# Design review: a nanobody against a Pseudomonas veronii YybH family protein

The target is a YybH family protein from Pseudomonas veronii, possibly a single domain of it.

Target sequence: MPSTAPQLEQIKTTLQQIQDLWHQGKADDVVSHYASDAILTGEGIPVVVRGSEQLQQGLAGLLASAPDANFDIRIGRVLAEDVAETWITVSAQSSGLALRALLVWVRIGGAWQIKSESFSAGGSF

The binder is a nanobody (VHH) of 118 residues, numbered sequentially rather than by an antibody scheme.

Starting sequence: QVQLQESGGGLVQAGGSLRLSCAASGSTSSIDYMGWYRQAPGKEREFVAAIFKNGGALYADSVKGRFTISRDNAKNTVYLQMNSLKPEDTAVYYCAVKEGFVSRLDYWGQGTQVTVSS

Folding the sequences together gives this model.
């Protein structure tokens, strides 16, 4: 009988917290859910963003571009005890934004943090 | 329908500074971010720096700590302050803008030459 892994339930809760912070415009708090050595890139981002300063700048810019973004997990996979991946849609009504994103998560000190993120245009799965 | 006017290039000694400017005109309301790329002789064009409308900035590793990008939204102008210039920074510098957040529409300037002598 299939069941949702506890790691994925914990990640879903964390992603909802991130979404709430995003909607409140709290970019620094959003960044705190990323690992200190996280990397991020995606369609329209001309570099692989890394390092806490660059990540803060990039995420703050992305938040300002789509402050009403919603995140919806479409596929979740537990890769190891403290490692998981999620494939999500990111959508925003105000801009018409629709993205697919891959997030790789690690659990550090009991908290799930985003270790890697890559996104592309289009929301279909 | 976006026009870009670059200025500020020139010849400078290693260790020196230059400030590049790029003014955007035309249908500028949809510009998501503005930036600079460069192309050195015999090399492919590479990213230098970009700035979001809100002021968030991204840099290539090769220029972090030496270059600063800034933006005047009222003038639709982006600036690149280049300090501690090295001969390796010699290139044609191109202003570029992206229309829309995930838009593939790019507008490019004609480029301005920066030459750093040793």
């Amino acid at each position: 009988m299939p069941s949702t892994a506890p790691q994925l339930e914990q990640i879903k809760t964390t992603l909802q917290q991130i979404q709430d912070l995003w909607h409140q415009g709290k970019a620094d708090d959003v960044v705190s859910h990323y690992a200190s050595d996280a990397i991020l890139t995606g369609e329209g981002i001309p570099v692989v963003v890394r390092g806490s300063e660059q990540l803060q700048q990039g995420l703050a810019g992305l938040l300002a571009s789509a402050p009403d973004a919603n995140f919806d997990i479409r596929i979740g996979r537990v890769l190891a005890e403290d490692v998981a991946e999620t494939w999500i849609t990111v959508s925003a009504q105000s801009s018409g934004l629709a993205l697919r994103a891959l997030l790789v998560w690690v659990r550090i000190g009991g908290a799930w943090q985003i270790k890697s993120e890559s996104f592309s245009a289009g929301g279909s799965f | 329908q976006v026009q870009l006017q670059e200025s500020g290039g020139g010849l400078v000694q290693a260790g020196g500074s230059l400030r590049l400017s790029c003014a955007a005109s035309g249908s500028t309301s949809s510009i998501d971010y503005m930036g600079w790329y460069r192309q050195a002789p015999g090399k492919e064009r590479e990213f230098v720096a970009a700035i979001f409308k809100n002021g968030g900035a991204l840099y290539a590793d090769s220029v972090k700590g030496r270059f600063t990008i800034s933006r005047d939204n009222a003038k639709n102008t982006v600036y690149l302050q280049m300090n501690s210039l090295k001969p390796e920074d010699t290139a044609v510098y191109y202003c570029a803008v992206k229309e829309g957040f995930v838009s593939r529409l790019d507008y490019w300037g004609q480029g301005t030459q920066v030459t750093v002598s040793s």

The site on the target combines a loop from Glu43 to Val49, a helical face from Glu53 to Ser65, and a hydrophobic strand surface formed by Leu97, Leu99, Phe119 and Ala121. The binder initially sets CDR2 along the helix and CDR3 against the strands, while its framework Phe47 rests on the loop. All structures and binding effects described here are computed, not measured. Each mutant is built on, and compared with, the best design so far, called the reference.

## 1. Asp106→Arg

The prediction for Asp106→Arg is a setback. In the reference, this CDR3 aspartate has no lasting contact with the target, and the mutant cannot be placed reliably. The contacts do not explain the cost of reversing the charge, and the starting design remains the reference.

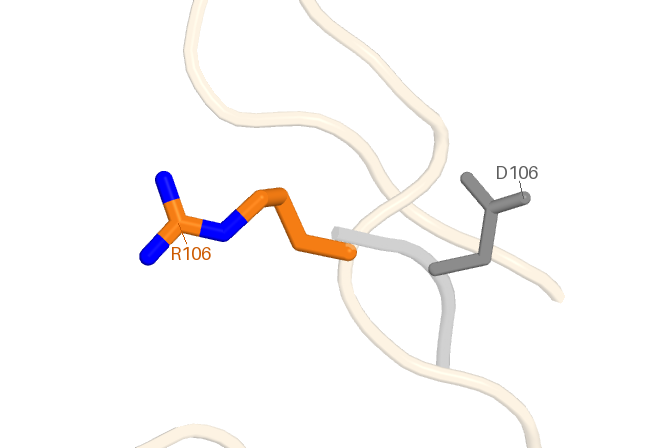
Asp106→Arg, with the old side chain gray and the new one orange; target residues, blue in close-ups, are too distant to appear here. Throughout, dashed lines are the polar contacts of just the one model drawn; some don't hold up in repeat predictions, and the text doesn't count them.

## 2. Ala57→Pro, Gly100→Leu and Arg104→Glu

Binding after Ala57→Pro, Gly100→Leu and Arg104→Glu is predicted to be weaker. In the reference, the backbone of binder Ala57 hydrogen-bonds to target Gln57, binder Gly100 has no stable partner, and binder Arg104 forms a salt bridge with target Glu43. The mutant has no dependable pose and is dropped. Two facing carboxylates may repel, but that effect is not isolated.

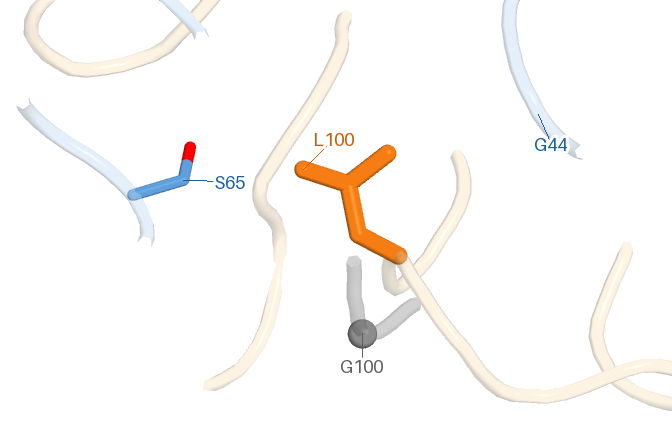
Gly100→Leu, overlaid on the reference pose, near target Gly44 and Ser65.

## 3. Gly56→Gln, Leu58→Gln and Lys98→Tyr

Gly56→Gln, Leu58→Gln and Lys98→Tyr leave the nanobody a much weaker predicted binder. Beforehand, binder Gly56 grazes target Gln57, binder Leu58 rests on target Val49, and binder Lys98 lies against target Gly44. No clear binding mode emerges afterwards. Lost hydrophobic contact and added bulk are both plausible causes, and the reference stands.

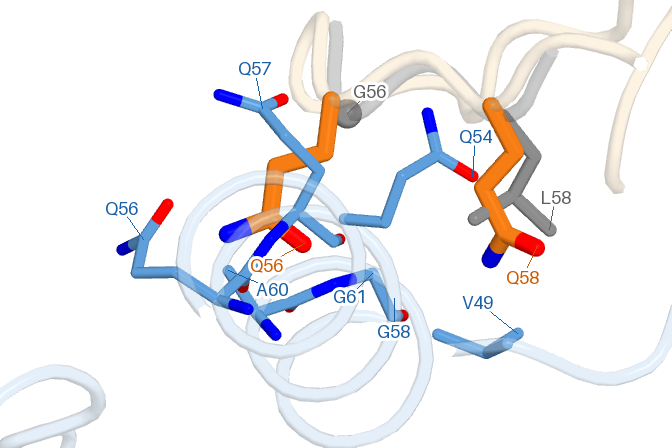
Leu58→Gln and Gly56→Gln, overlaid on the reference pose, with target residues including Val49, Gln54 and Gln57.

## 4. Gly56→Ser, Ala57→Pro and Val102→Thr

Computed against the reference, Gly56→Ser, Ala57→Pro and Val102→Thr are positive for binding. In CDR2, Ser56 now packs against target Gln57 and hydrogen-bonds to it, where glycine only brushed it. Binder Pro57 trades alanine's backbone hydrogen bond for packing on the same glutamine. In CDR3, Thr102, similar in shape to valine, keeps the contacts with target Leu97 and Leu99.

A better fitted, stiffer CDR2 may be responsible, although no single mutation can take the credit. This mutant becomes the reference.

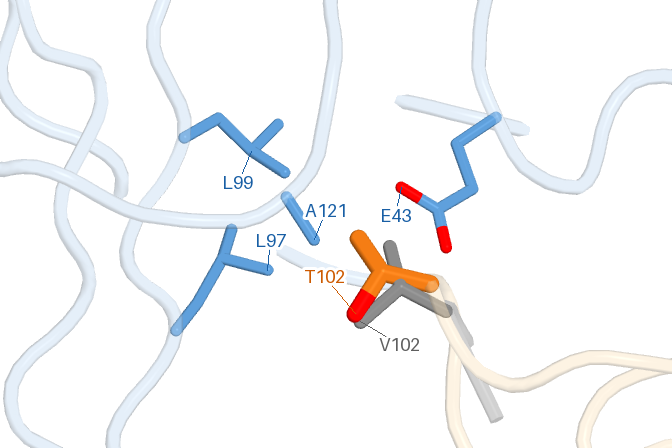
Val102→Thr beside target Glu43, Leu97, Leu99 and Ala121.

## 5. Glu99→Arg

With Glu99→Arg, the modelled interface is likely about as good as that of the reference. Neither side chain at this CDR3 position holds a contact with the target. Elsewhere, binder Tyr33 gains packing on target Pro46 and binder Lys64 gains a salt bridge with target Glu53, without a clear net benefit. The mutation is not carried forward.

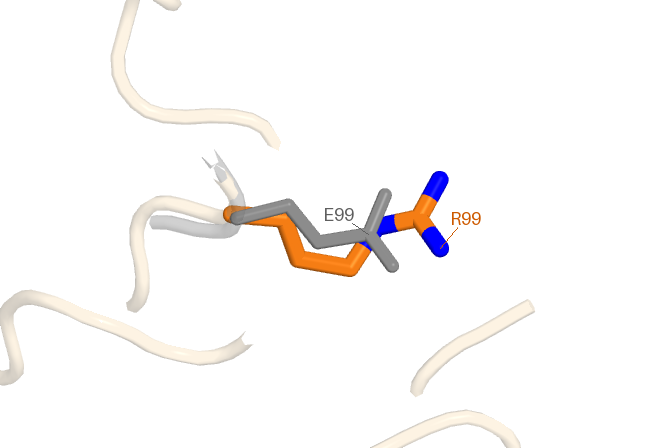
Glu99→Arg, with no target residue near enough to draw.

## 6. Tyr33→Ser, Asn54→Ile and Thr102→Val

Tyr33→Ser, Asn54→Ile and Thr102→Val amount to a large predicted setback. In the reference, Tyr33 of CDR1 hydrogen-bonds to the backbone of target Gly44, while Asn54 of CDR2 bonds to the backbone of target Ala60 and touches target Ala64. The mutant finds no convincing pose and is discarded. Both valine and threonine at binder position 102 can pack on the target's strand leucines, so suspicion falls more on the other two mutations.

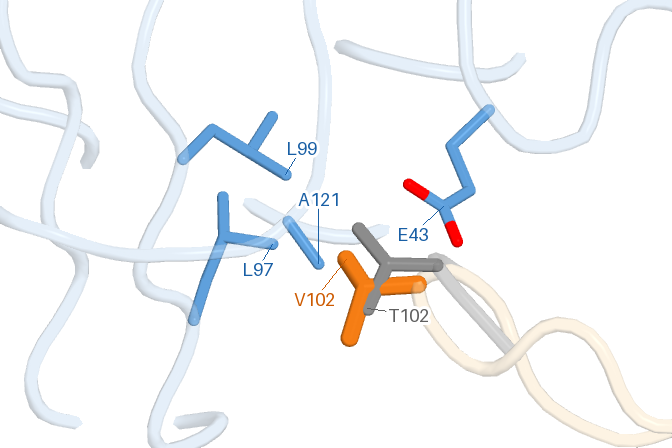
Thr102→Val with target Glu43, Leu97, Leu99 and Ala121.

## 7. Phe52→His, Asn54→Asp and Ser56→Val

Expected binding after Phe52→His, Asn54→Asp and Ser56→Val is far weaker. All three alter how CDR2 meets the helix: the ring on target Gly61 becomes more polar, the amide at target Ala60 becomes a carboxylate, and the hydroxyl beside target Gln57 disappears. The resulting pose is uncertain and the effects cannot be separated. None is kept.

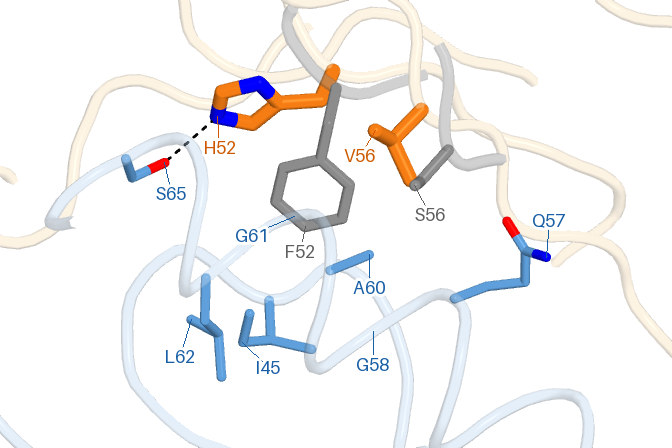
Phe52→His and Ser56→Val among target residues including Ile45, Gln57, Gly61 and Leu62.

## 8. Ser56→Tyr

Ser56→Tyr makes the nanobody a far weaker binder in the prediction. The serine fits against target Gln57 and hydrogen-bonds to it, whereas the tyrosine mutant has no trustworthy placement. Since glycine is also accommodated here, the likely problem is a large ring with too little room beside the helix. Serine stays.

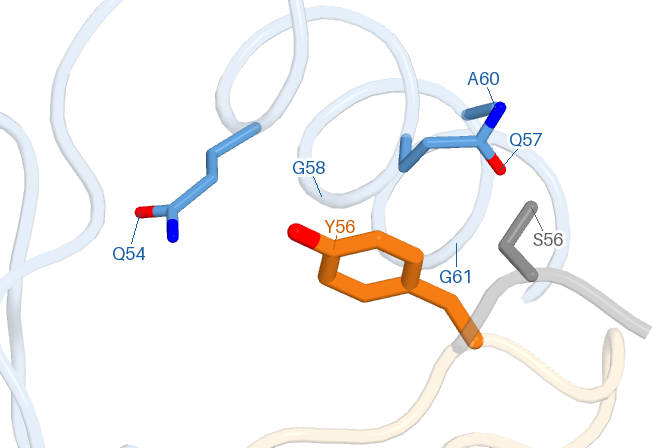
Ser56→Tyr next to target Gln54, Gln57, Gly58, Ala60 and Gly61.

## 9. Asn54→Ile, Phe101→Leu and Thr102→Val

The computed effect of Asn54→Ile, Phe101→Leu and Thr102→Val is strongly negative for binding. In the reference, Phe101 of CDR3 nestles among target Leu62, Ser65, Leu97 and Phe119, spanning helix and strands. Leucine may fill that space less well, but the mutant also removes the asparagine that bonds to target Ala60, so the ring's own contribution is unknown. No reliable complex results, and the reference is unchanged.

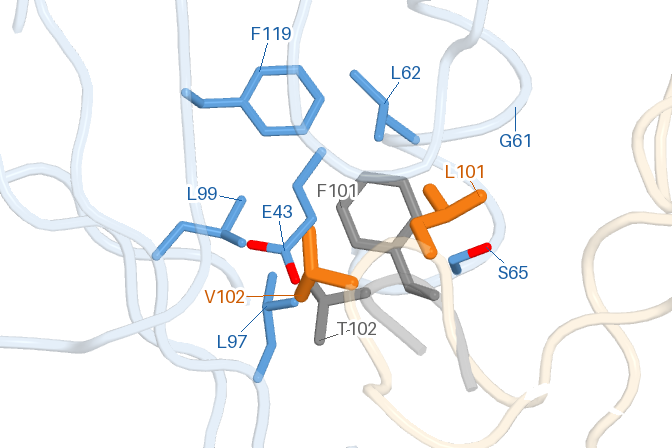
Phe101→Leu and Thr102→Val with target residues including Leu62, Leu97, Leu99 and Phe119.

## 10. Asn54→Ile

With Asn54→Ile alone, the modelled interface is likely far worse than that of the reference. Asparagine touches target Ala64 and hydrogen-bonds to the backbone of target Ala60; with isoleucine, the binder's position is unresolved. Its branched hydrocarbon side chain cannot make that bond and may crowd the helix. The mutation is rejected, and it could by itself account for mutants 6 and 9.

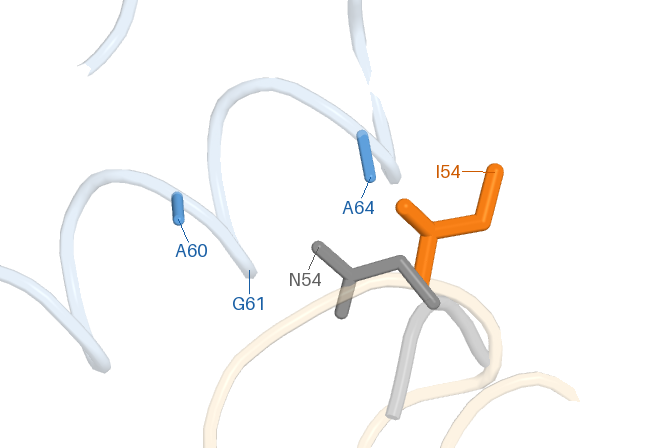
Asn54→Ile, overlaid on the reference pose, beside target Ala60, Gly61 and Ala64.

## 11. Tyr33→Leu, Ser56→Ile and Thr102→Val

For Tyr33→Leu, Ser56→Ile and Thr102→Val, the prediction is a major setback. Each swaps a hydroxyl-bearing side chain for a hydrocarbon. In the reference, the first two hydrogen-bond to target Gly44 and Gln57 respectively, and the third lies on target Leu97 and Leu99. Lost polar contacts or crowding at binder position 56 could explain the result, but there is no firm pose to check. The mutant is set aside.

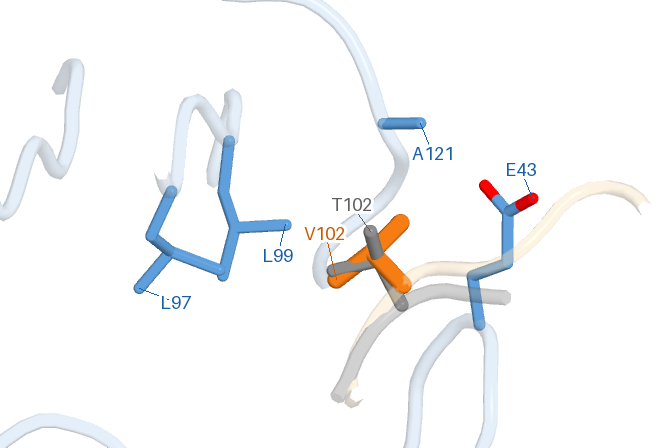
Thr102→Val near target Glu43, Leu97, Leu99 and Ala121.

## 12. Tyr33→Phe, Asn54→Ile and Leu58→Val

Binding after Tyr33→Phe, Asn54→Ile and Leu58→Val is computed to be much weaker. The binder loses the tyrosine hydroxyl near target Gly44 and shortens the leucine that now leans on target Gln54, and its placement becomes doubtful. Because Asn54→Ile is so damaging alone, little can be inferred about its companions. The reference holds.

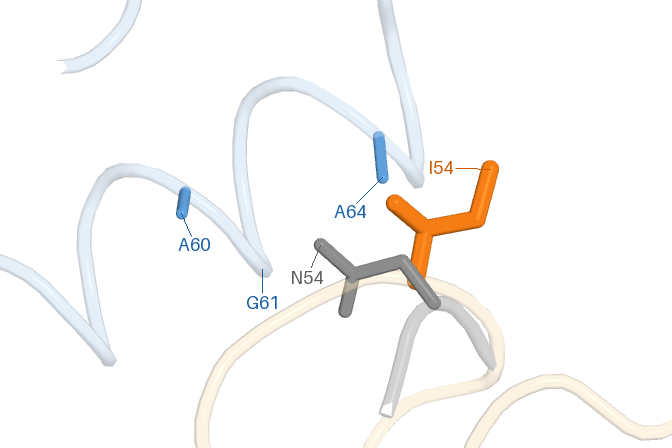
Asn54→Ile, superimposed on the reference pose, with target Ala60, Gly61 and Ala64.

## 13. Gly100→Leu, Arg104→Lys and Asp106→Arg

Gly100→Leu, Arg104→Lys and Asp106→Arg leave the nanobody a stronger predicted binder. None of these CDR3 positions has a persistent contact in the reference, where the original salt bridge from binder Arg104 is already absent. Now binder Leu100 packs against target Gly44 and binder Arg106 hydrogen-bonds to that glycine's backbone, while binder Lys104 stays free. Binder Phe52 gains contact with target Gly58, and binder Asp32 loses its hydrogen bond to target Ser65.

Asp106→Arg and Gly100→Leu appear in the unfavorable mutants 1 and 2 respectively, so their value probably depends on the surrounding sequence. All three mutations enter the reference.

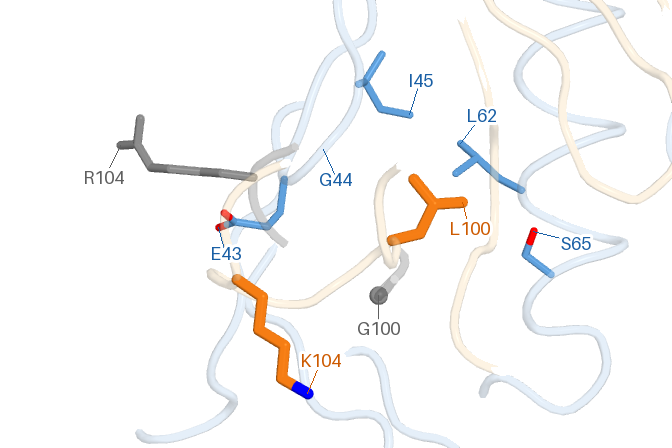
Gly100→Leu and Arg104→Lys, with the previous binder overlaid on the new pose, near target Glu43, Gly44, Ile45, Leu62 and Ser65.

## 14. Phe52→Thr

Compared with the reference, Phe52→Thr is computed to be strongly negative for binding. The phenyl ring covers target Ile45, Gly58, Gly61 and Leu62, and without it the binder has no well-defined pose. Helical glycines leave a flat patch suited to an aromatic ring, which a short, polar threonine probably cannot cover. Phenylalanine is retained.

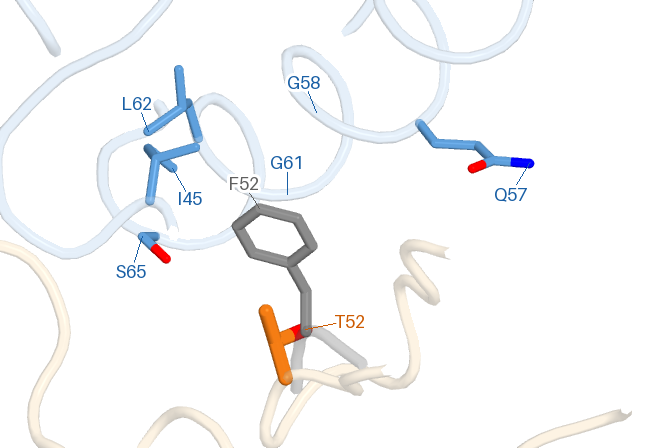
Phe52→Thr with target residues including Ile45, Gly58, Gly61 and Leu62.

## 15. Lys98→Gly

With Lys98→Gly, the modelled interface is likely better than that of the reference. This CDR3 position gives up its contact with target Gly44, but others engage the loop: framework Tyr37 hydrogen-bonds to the backbone of target Pro46, binder Ala50 packs on that proline, and binder Leu100 reaches target Ile45. In exchange, binder Phe52 leaves target Ile45 and Leu62, and binder Leu58 leaves target Val49.

Removing the long side chain plausibly lets the target loop settle closer to the framework. This mutant becomes the reference.

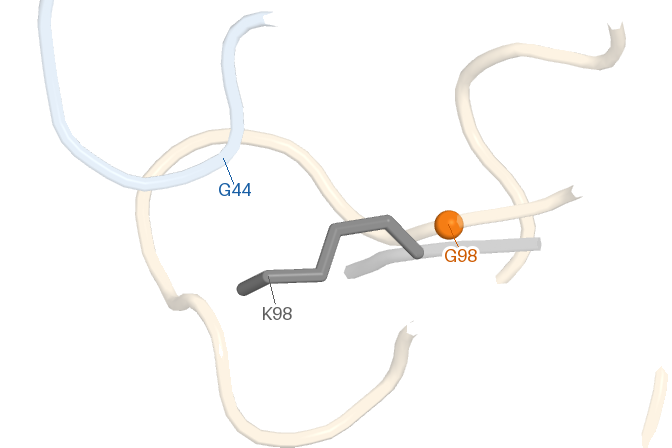
Lys98→Gly beside target Gly44.

## 16. Asn54→Thr, Leu58→Ser and Arg106→Phe

Asn54→Thr, Leu58→Ser and Arg106→Phe add up to a severe predicted setback. In the reference, binder Asn54 bonds to target Ala60, binder Leu58 lies on target Gln54 and Gln57, and binder Arg106 only skims target Ile45 and Pro46. Threonine may be too short for the bond and serine too small for the packing, but neither is tested alone and the pose is unreliable. None is adopted.

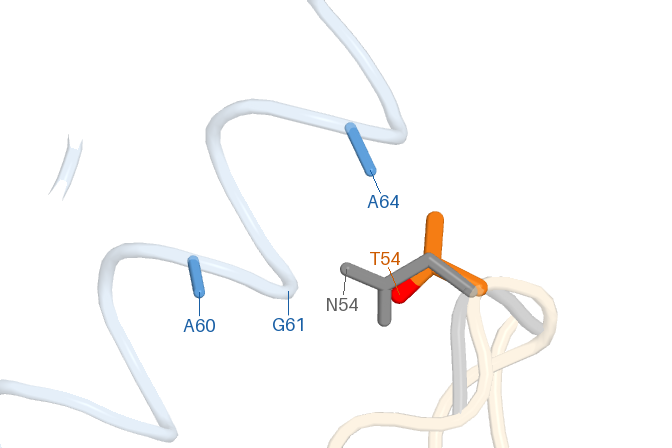
Asn54→Thr, overlaid on the reference pose, near target Ala60, Gly61 and Ala64.

## 17. Asn54→Asp

Predicted binding after Asn54→Asp is weaker. Aspartate keeps the packing on target Ala64 but loses the hydrogen bond to the backbone of target Ala60, probably because it matches asparagine's shape yet has no NH2 to donate to a carbonyl. Binder Ser56 and Pro57 also lose their packing on target Gln57. New contacts, from binder Leu58 to target Val47 and from binder Arg106 to the backbone of target Ile45, do not compensate. Asparagine stays.

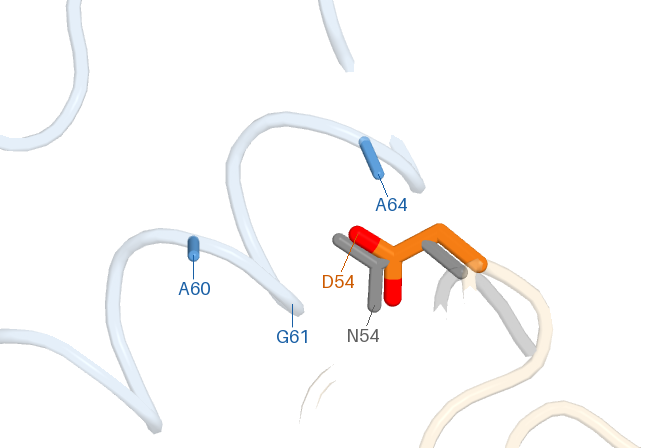
Asn54→Asp beside target Ala60, Gly61 and Ala64.

## The final design and what the target wants

The best design is mutant 15, carrying Gly56→Ser, Ala57→Pro, Lys98→Gly, Gly100→Leu, Val102→Thr, Arg104→Lys and Asp106→Arg. It is predicted to bind far better than the starting design, and its interface is modelled with confidence.

Final sequence: QVQLQESGGGLVQAGGSLRLSCAASGSTSSIDYMGWYRQAPGKEREFVAAIFKNGSPLYADSVKGRFTISRDNAKNTVYLQMNSLKPEDTAVYYCAVGELFTSKLRYWGQGTQVTVSS

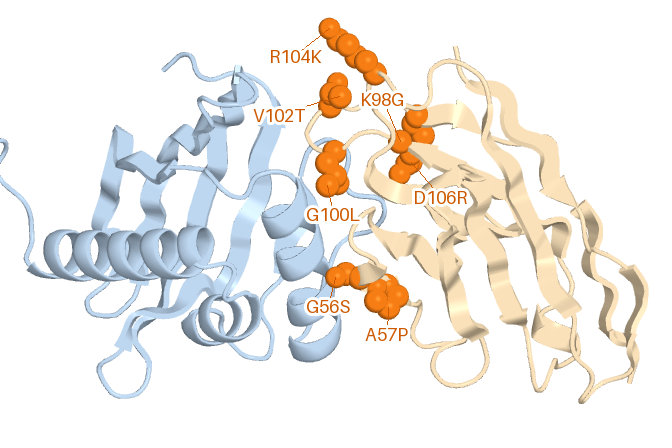
The whole final complex, with the target pale blue, the binder pale orange and side chains that differ from the start as orange spheres.

Along the target helix, the predictions favor a closely fitted CDR2. The clearest preferences are the aromatic binder Phe52 over target Gly58 and Gly61, binder Asn54 as a likely donor to the backbone of target Ala60, and a small residue such as binder Ser56 beside target Gln57. Binder Pro57, Leu58, Tyr59 and Lys64 extend this surface across target Gln57, Gln54 and Glu53.

At the target loop and strands, the predictions favor glycine at binder position 98, with binder Tyr33, Tyr37, Phe47 and Ala50 gathered around target Pro46. CDR3 supplies hydrophobic bulk: binder Leu100 meets target Ile45 and Leu62, while binder Phe101 sits among target Leu62, Leu97, Leu99 and Phe119 and makes a backbone hydrogen bond with target Glu43. Neither of these two binder residues is tested alone.

The predictions argue against isoleucine or aspartate at binder position 54, a bulky ring at 56, and a small polar side chain at 52. Added positive charge brings no consistent gain, so they favor close shape fit and hydrogen bonds to the target's exposed backbone.